The target is an EndoU domain-containing protein from Bacillales.

Target sequence: MEQKILGGERIPGKNGLRGGHSSNVVNDANPNYAVEVLRENPVGTKFVQFYHQFPDVTLAKLKKSTVFPDSWSDEKIIGSIKEISDTPAVGSRTSDGVTTTLHSRTVDGVEIDVIKEGNNITAGYPVGGKPTPGFEPIN

Starting nanobody, numbered sequentially along the chain: DVQLVESGGGLVQPGGSLRLSCAASESLASIDLVAWYRQGPGEQRELVAVIMLLGKTIYADSVKGRFTISRDNAKNMVYLLMSNLRPEDTAVYYCNRLEKDPWGQGTQVTVSS

Folding the sequences together gives this model.
Amino acid sequence: MEQKILGGERIPGKNGLRGGHSSNVVNDANPNYAVEVLRENPVGTKFVQFYHQFPDVTLAKLKKSTVFPDSWSDEKIIGSIKEISDTPAVGSRTSDGVTTTLHSRTVDGVEIDVIKEGNNITAGYPVGGKPTPGFEPIN
Amino acid sequence: DVQLVESGGGLVQPGGSLRLSCAASESLASIDLVAWYRQGPGEQRELVAVIMLLGKTIYADSVKGRFTISRDNAKNMVYLLMSNLRPEDTAVYYCNRLEKDPWGQGTQVTVSS
Repeated sequence: MEQKILGGERIPGKNGLRGGHSSNVVNDANPNYAVEVLRENPVGTKFVQFYHQFPDVTLAKLKKSTVFPDSWSDEKIIGSIKEISDTPAVGSRTSDGVTTTLHSRTVDGVEIDVIKEGNNITAGYPVGGKPTPGFEPIN
Repeated sequence: DVQLVESGGGLVQPGGSLRLSCAASESLASIDLVAWYRQGPGEQRELVAVIMLLGKTIYADSVKGRFTISRDNAKNMVYLLMSNLRPEDTAVYYCNRLEKDPWGQGTQVTVSS
């Protein structure tokens, strides 16, 4: 969970890179990352394009992602996501018998969506006024 | 559909220089990334250098300090300037959009006295 959120993870079997929302990991000082900032947001989040080279060098991924503000430590990122995951869900969806919940809060001006399957946190990331699509509202 | 065509290969002496060109059939400004690869005889194709949309570059350790990748969006060209060439740089060089089929024909670079 934490590695996916912070630095991202390769999806087995091909096409995807998931996550990568920490500017402490996804930055040019990390030798397996190269990062271009496409837009800076007023709250300190940034929309980036990054390249992540995996050890096999023949499989590299280019992803667009929003990263948390540079002032946020990885501990603050993960701690905030865990806290939000414990709040009541604001949306849900069911697909193939699996129920997924959406949890959302603003922390220090940053709007954050957290995704759970049961009690398992599967994603957490900053959003910019557009909530994660595909969920039925609760309440 | 964007095509990338390699050119500029040739025979060069050890220690020499050569500039490869990668011509894009459409606007390069809409292409997030272009990479140079090379394949020596009987070897697997390996990544050499990458240039991203805004000019960020990445190099394989074996070519750092000797090769320079660049892009010219006005001319729809990506270049690989190779300096201080060694016999082990001998290969067919390809440019591609991160291992997307199909690959071009490549351009042969031979470093030999």

Every structure and outcome here is computed, and none is measured.

## Round 1: p.Leu53Asn

The binder's Leu53, in CDR2, makes a backbone hydrogen bond to target Glu36. Taken on its own, p.Leu53Asn is predicted to disfavor binding strongly. No reliable binding mode emerges, and the starting design remains the incumbent. Asparagine could make the same backbone bond, so the contacts do not explain the loss.

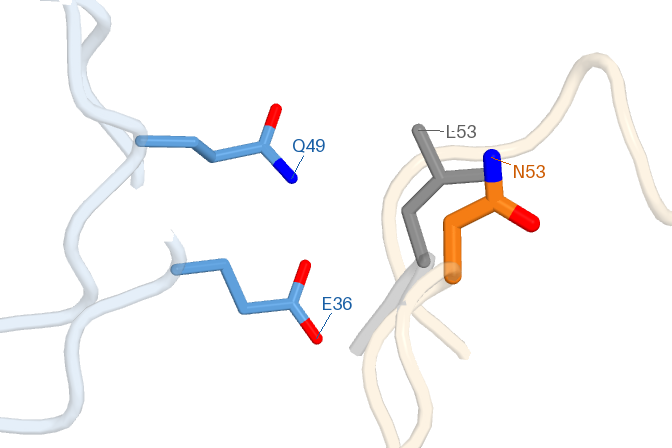
The p.Leu53Asn variant overlaid on the earlier pose, with the old side chain gray, the new one orange, and target Glu36 and Gln49 blue. The close-ups each come from a single predicted structure, whose polar contacts are dashed; the discussion ignores those that don't recur across predictions.

## Round 2: p.Lys56Arg and p.Leu98Glu

In CDR2, Lys56 lies against target Asp28, Ala34 and Glu36, with a salt bridge to Asp28 and a backbone hydrogen bond to Glu36. In CDR3, Leu98 touches target Ala60 and Leu62. Swap in both replacements and the nanobody ends up a stronger predicted binder, becoming the incumbent.

Arg56 keeps lysine's contacts and Glu98 hydrogen-bonds to the backbone of target Leu62, while binder Asp32 stops resting on target Gln49. The new bond or arginine's broader charged group may help, but their effects cannot be separated.

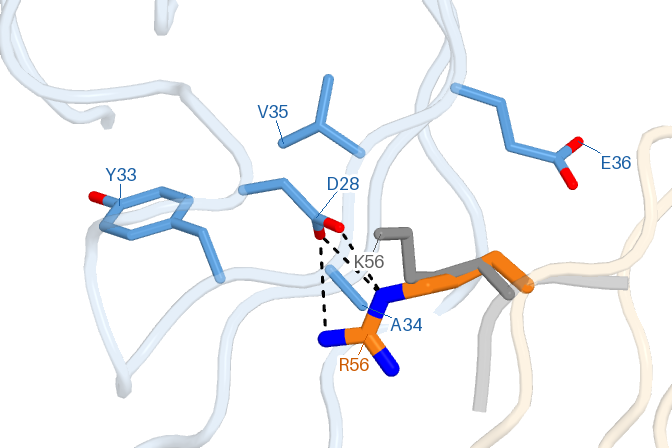
Replacement p.Lys56Arg beside target Asp28, Ala34 and Glu36.

## Round 3: p.Leu53Asn and p.Arg56Gly

Binder Leu53 and Arg56 both make backbone bonds to target Glu36, and Arg56 pairs with target Asp28. The double variant's predicted affinity sinks far below the incumbent's. It has no convincing placement. Glycine cannot form the salt bridge, though p.Leu53Asn was already damaging alone.

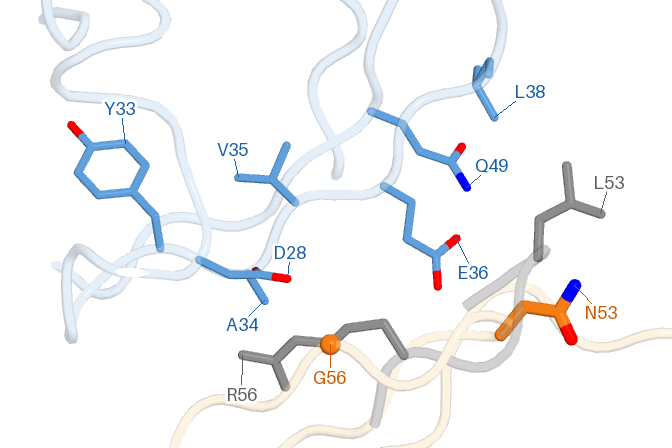
Replacements p.Arg56Gly and p.Leu53Asn near target Asp28, Glu36 and Gln49.

## Round 4: p.Leu54Gly

Leu54, in CDR2, rests against target Glu36 and Leu38 and makes a backbone bond to Glu36. With p.Leu54Gly, affinity is expected to decrease sharply. The bound arrangement becomes uncertain. Glycine removes a hydrophobic side chain and adds flexibility, which may loosen the loop on the target strand.

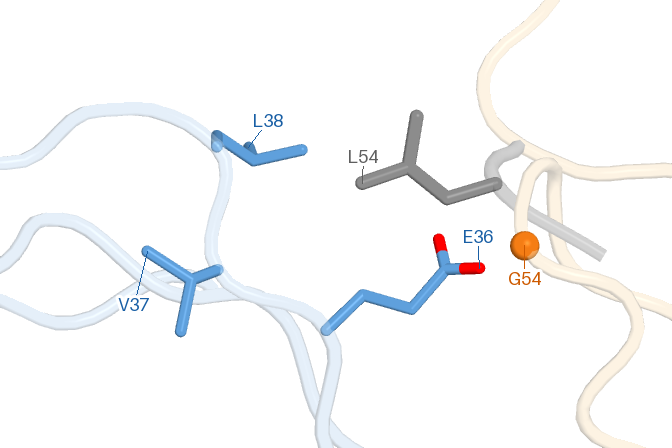
Replacement p.Leu54Gly beside target Glu36, Val37 and Leu38.

## Round 5: p.Asp32Asn

In CDR1, Asp32 forms a salt bridge with target Lys64, makes a backbone bond to target Gln49 and touches target Leu62. By itself, p.Asp32Asn is predicted to disfavor binding.

Asn32 keeps only the Leu62 contact. Binder Val50 and Leu54 also part from target Tyr51 and Leu38, respectively, and binder Glu98 loses its hydrogen bond. Asparagine is similar in size to aspartate but neutral, which suggests that the charge matters.

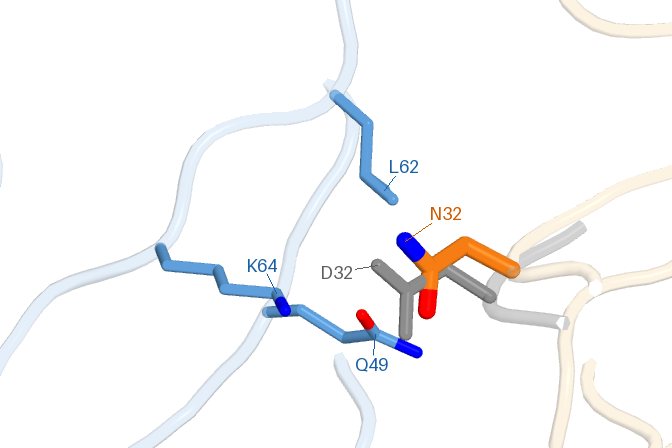
Replacement p.Asp32Asn with target Gln49, Leu62 and Lys64.

## Round 6: p.Asp32Phe and p.Leu54His

Binder Asp32 pairs with target Lys64, while binder Leu54 leans on target Glu36 and Leu38. Swap in these two rings and the modelled nanobody ends up a much weaker binder. Its contacts cannot be assigned reliably. Lost charge pairing or poor ring fit could be responsible.

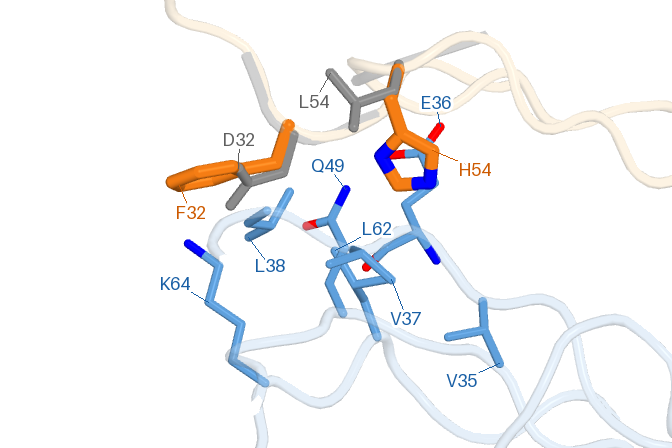
Replacements p.Asp32Phe and p.Leu54His overlaid on the earlier pose, near target Glu36, Leu38 and Lys64.

## Round 7: p.Arg56Phe

Binder Arg56 spans target Ala34 and Glu36 and offers a positive charge to target Asp28. The p.Arg56Phe variant's computed affinity falls far below the incumbent's. No dependable complex results. A neutral ring probably suits this acidic patch poorly compared with lysine or arginine.

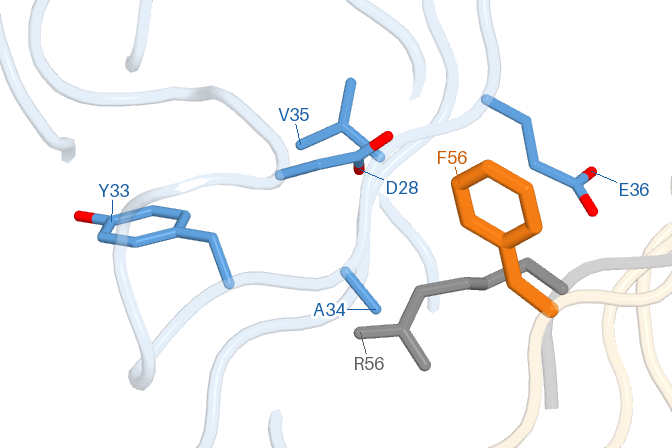
Replacement p.Arg56Phe beside target Asp28, Ala34 and Glu36.

## Round 8: p.Glu99Asp and p.Asp101Gly

Neither Glu99 nor Asp101, both in CDR3, touches the target consistently. With both replaced, affinity is predicted to increase, and this variant becomes the incumbent.

Asp99 meets target Leu59 and Lys61, forms a salt bridge with Lys61 and bonds backbone to backbone with target Ala60. Gly101 has no lasting contact. Among other shifts, binder Tyr37 gains contact with target Leu59 and binder Leu54 leaves target Leu38. The shorter acid may seat CDR3 better, although glycine could help by letting the loop bend.

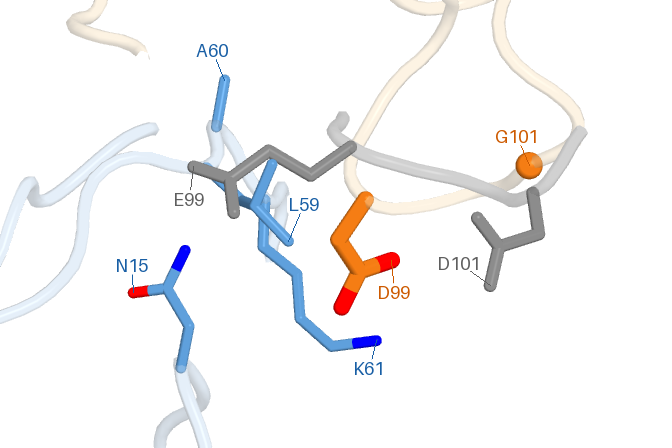
Replacements p.Glu99Asp and p.Asp101Gly near target Leu59, Ala60 and Lys61, with the old binder overlaid on the new pose.

## Round 9: p.Leu54Ile

Binder Leu54 now contacts only target Glu36, through packing and a backbone bond. Taken alone, p.Leu54Ile is predicted to disfavor binding heavily. The variant cannot be placed with confidence. Isoleucine is also hydrophobic but branches nearer the backbone, so shape probably matters here.

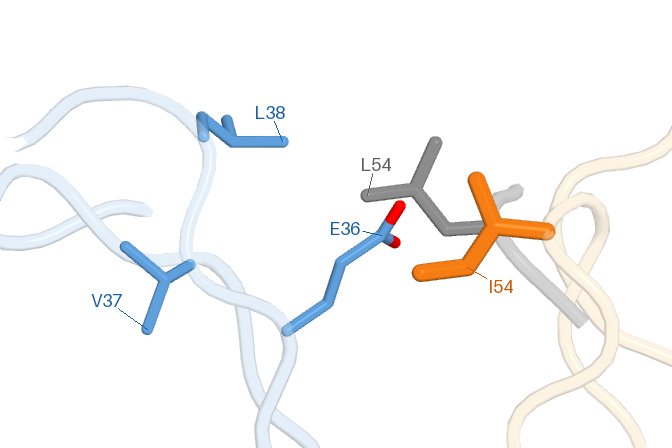
Replacement p.Leu54Ile beside target Glu36, Val37 and Leu38.

## Round 10: p.Asp32Trp

Binder Asp32 currently touches target Gln49 and pairs with target Lys64. Swap in p.Asp32Trp and predicted binding ends up far weaker. No trustworthy pose appears. Tryptophan cannot supply the charge, and its bulk may crowd the site.

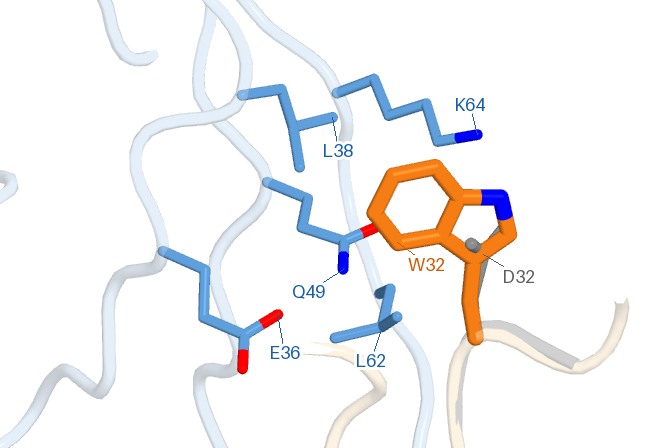
Replacement p.Asp32Trp overlaid on the earlier pose, near target Gln49, Leu62 and Lys64.

## Round 11: p.Asp32Pro and p.Glu98Tyr

Binder Asp32 holds the salt bridge to target Lys64, and binder Glu98 bonds to the backbone of target Leu62. This variant's predicted affinity drops far below the incumbent's. Its position on the target is unresolved. Losing either acid could hurt, as could proline's constraint on CDR1.

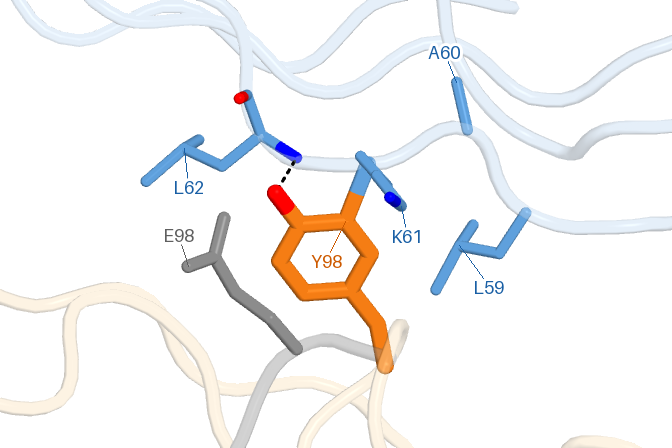
Replacement p.Glu98Tyr beside target Ala60, Lys61 and Leu62.

## Round 12: p.Leu33Ser

Leu33, in CDR1, sits against target Ala60 and Leu62. With p.Leu33Ser, affinity is expected to increase, making this the incumbent.

Ser33 instead touches and hydrogen-bonds to target Tyr51. Binder Met52 shifts from target Leu62 to Tyr51, binder Leu54 regains target Leu38, and binder Asp32 recovers its backbone bond to target Gln49. Binder Tyr37 loses contact with target Leu59 and Ala60. A small hydroxyl side chain plausibly lets CDR1 and CDR2 settle against the target's strands.

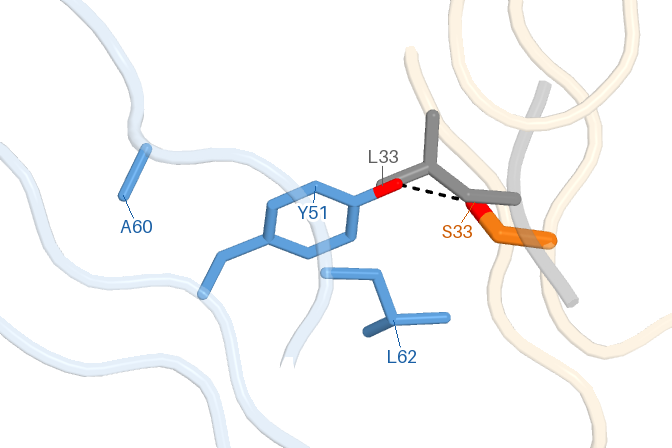
Replacement p.Leu33Ser with target Tyr51, Ala60 and Leu62.

## Round 13: p.Val50Ile and p.Leu54Gly

In CDR2, Val50 touches target Tyr51, and Leu54 covers target Glu36 and Leu38. Taken together, these replacements are predicted to disfavor binding.

Ile50 still meets Tyr51, while Gly54 keeps only the backbone bond to Glu36. Lost leucine packing is the likely cost, consistent with round 4. The milder drop cannot be credited to Ile50, because the incumbent has also changed.

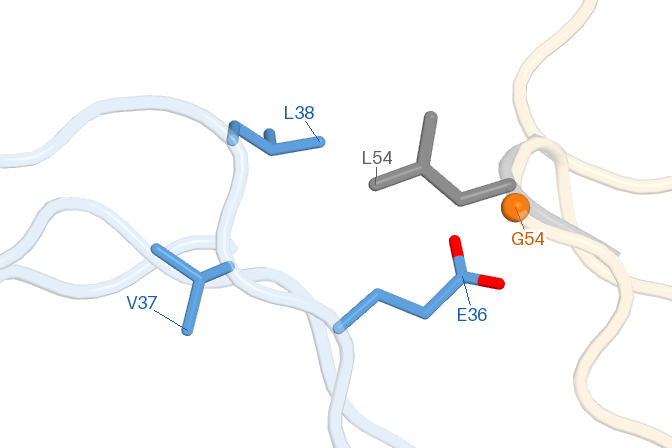
Replacement p.Leu54Gly near target Glu36, Val37 and Leu38.

## Round 14: p.Leu53Ile and p.Ile58Lys

Binder Leu53 makes its backbone bond to target Glu36, and Ile58, also in CDR2, lies against target Ala34 and Tyr51. Swap in the pair and the nanobody ends up a far weaker predicted binder.

Ile53 retains the bond. Lys58 keeps Ala34 and bonds to the backbone of target Pro31, but leaves Tyr51. Placing a charge on this hydrophobic surface may be costly, though altered branching at binder position 53 could contribute.

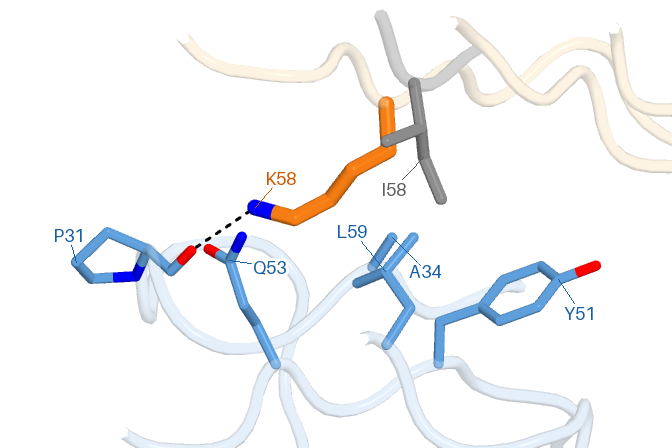
Replacement p.Ile58Lys with target Pro31, Ala34 and Tyr51.

## Round 15: p.Asp32His

Binder Asp32 contacts target Gln49 and Leu62 and pairs with target Lys64. The p.Asp32His variant's modelled affinity sinks far below the incumbent's. His32 adds a hydrogen bond to Gln49 and touches Lys64, but the salt bridge and Leu62 contact disappear. The extra bond apparently cannot make up for the missing negative charge.

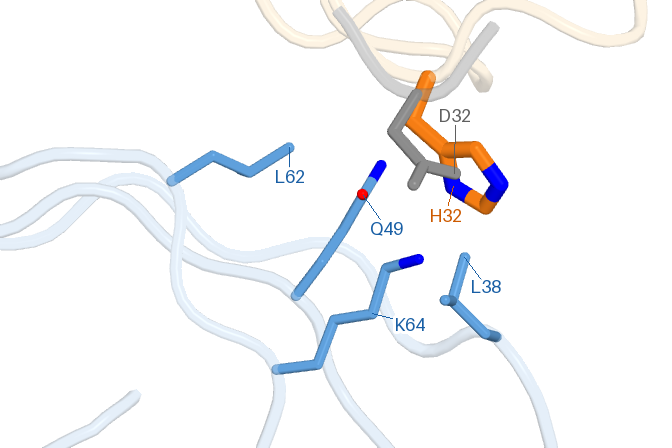
Replacement p.Asp32His beside target Gln49, Leu62 and Lys64.

## Round 16: p.Arg56Lys and p.Glu98Gln

Binder Arg56 pairs with target Asp28, and binder Glu98 now simply rests against target Leu62. With both replacements, affinity is predicted to decrease.

Lys56 and Gln98 preserve their predecessors' contacts. Elsewhere, binder Leu47 and Ile58 reach target Leu59, while binder Leu54 leaves target Leu38. These shifts give no clear explanation, but as in round 2, the design with Arg56 and Glu98 together fares better.

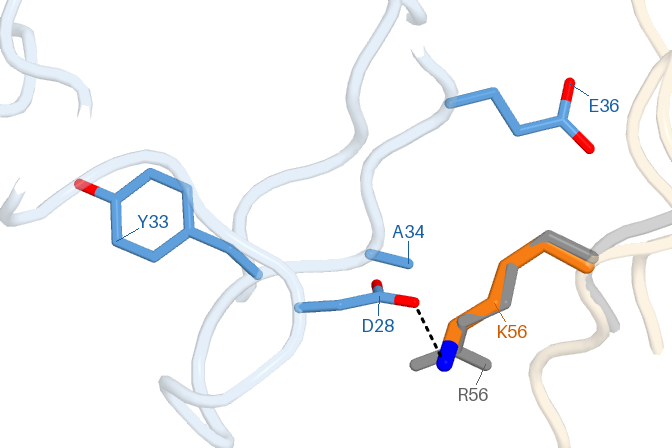
Replacement p.Arg56Lys near target Asp28, Ala34 and Glu36.

## The resulting design

The best design is the incumbent from round 12, predicted to bind far better than the start and with a confidently modelled interface. It carries p.Leu33Ser, p.Lys56Arg, p.Leu98Glu, p.Glu99Asp and p.Asp101Gly.

Final sequence: DVQLVESGGGLVQPGGSLRLSCAASESLASIDSVAWYRQGPGEQRELVAVIMLLGRTIYADSVKGRFTISRDNAKNMVYLLMSNLRPEDTAVYYCNREDKGPWGQGTQVTVSS

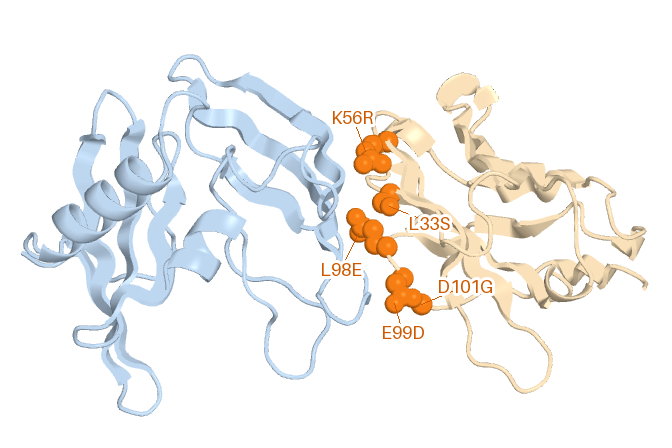
The whole final complex, with the target pale blue, the binder pale orange and side chains that differ from the start as orange spheres.

## What this target wants

The predictions favor a CDR2 whose residues 53 to 56 make backbone hydrogen bonds to target Glu36, with leucine at both 53 and 54. Hydrophobic binder residues Val50, Met52 and Ile58 cover target Tyr51, the latter two also reaching target Ala34. Binder position 56 appears to need a positive side chain for target Asp28.

In CDR1, they favor aspartate at 32, opposite target Lys64, and a small hydrogen-bonding serine at 33, beside target Tyr51. In CDR3, they favor Glu98 against target Leu62, though only tested to advantage alongside Arg56. Binder Asp99 and Gly101 are likewise supported only as a pair, and neither is among the final design's steady contacts.

The predictions argue against removing the binder's charges at 32 or 56, or substituting glycine or isoleucine at 54 or asparagine at 53. Less certainly, they also argue against lysine at 58.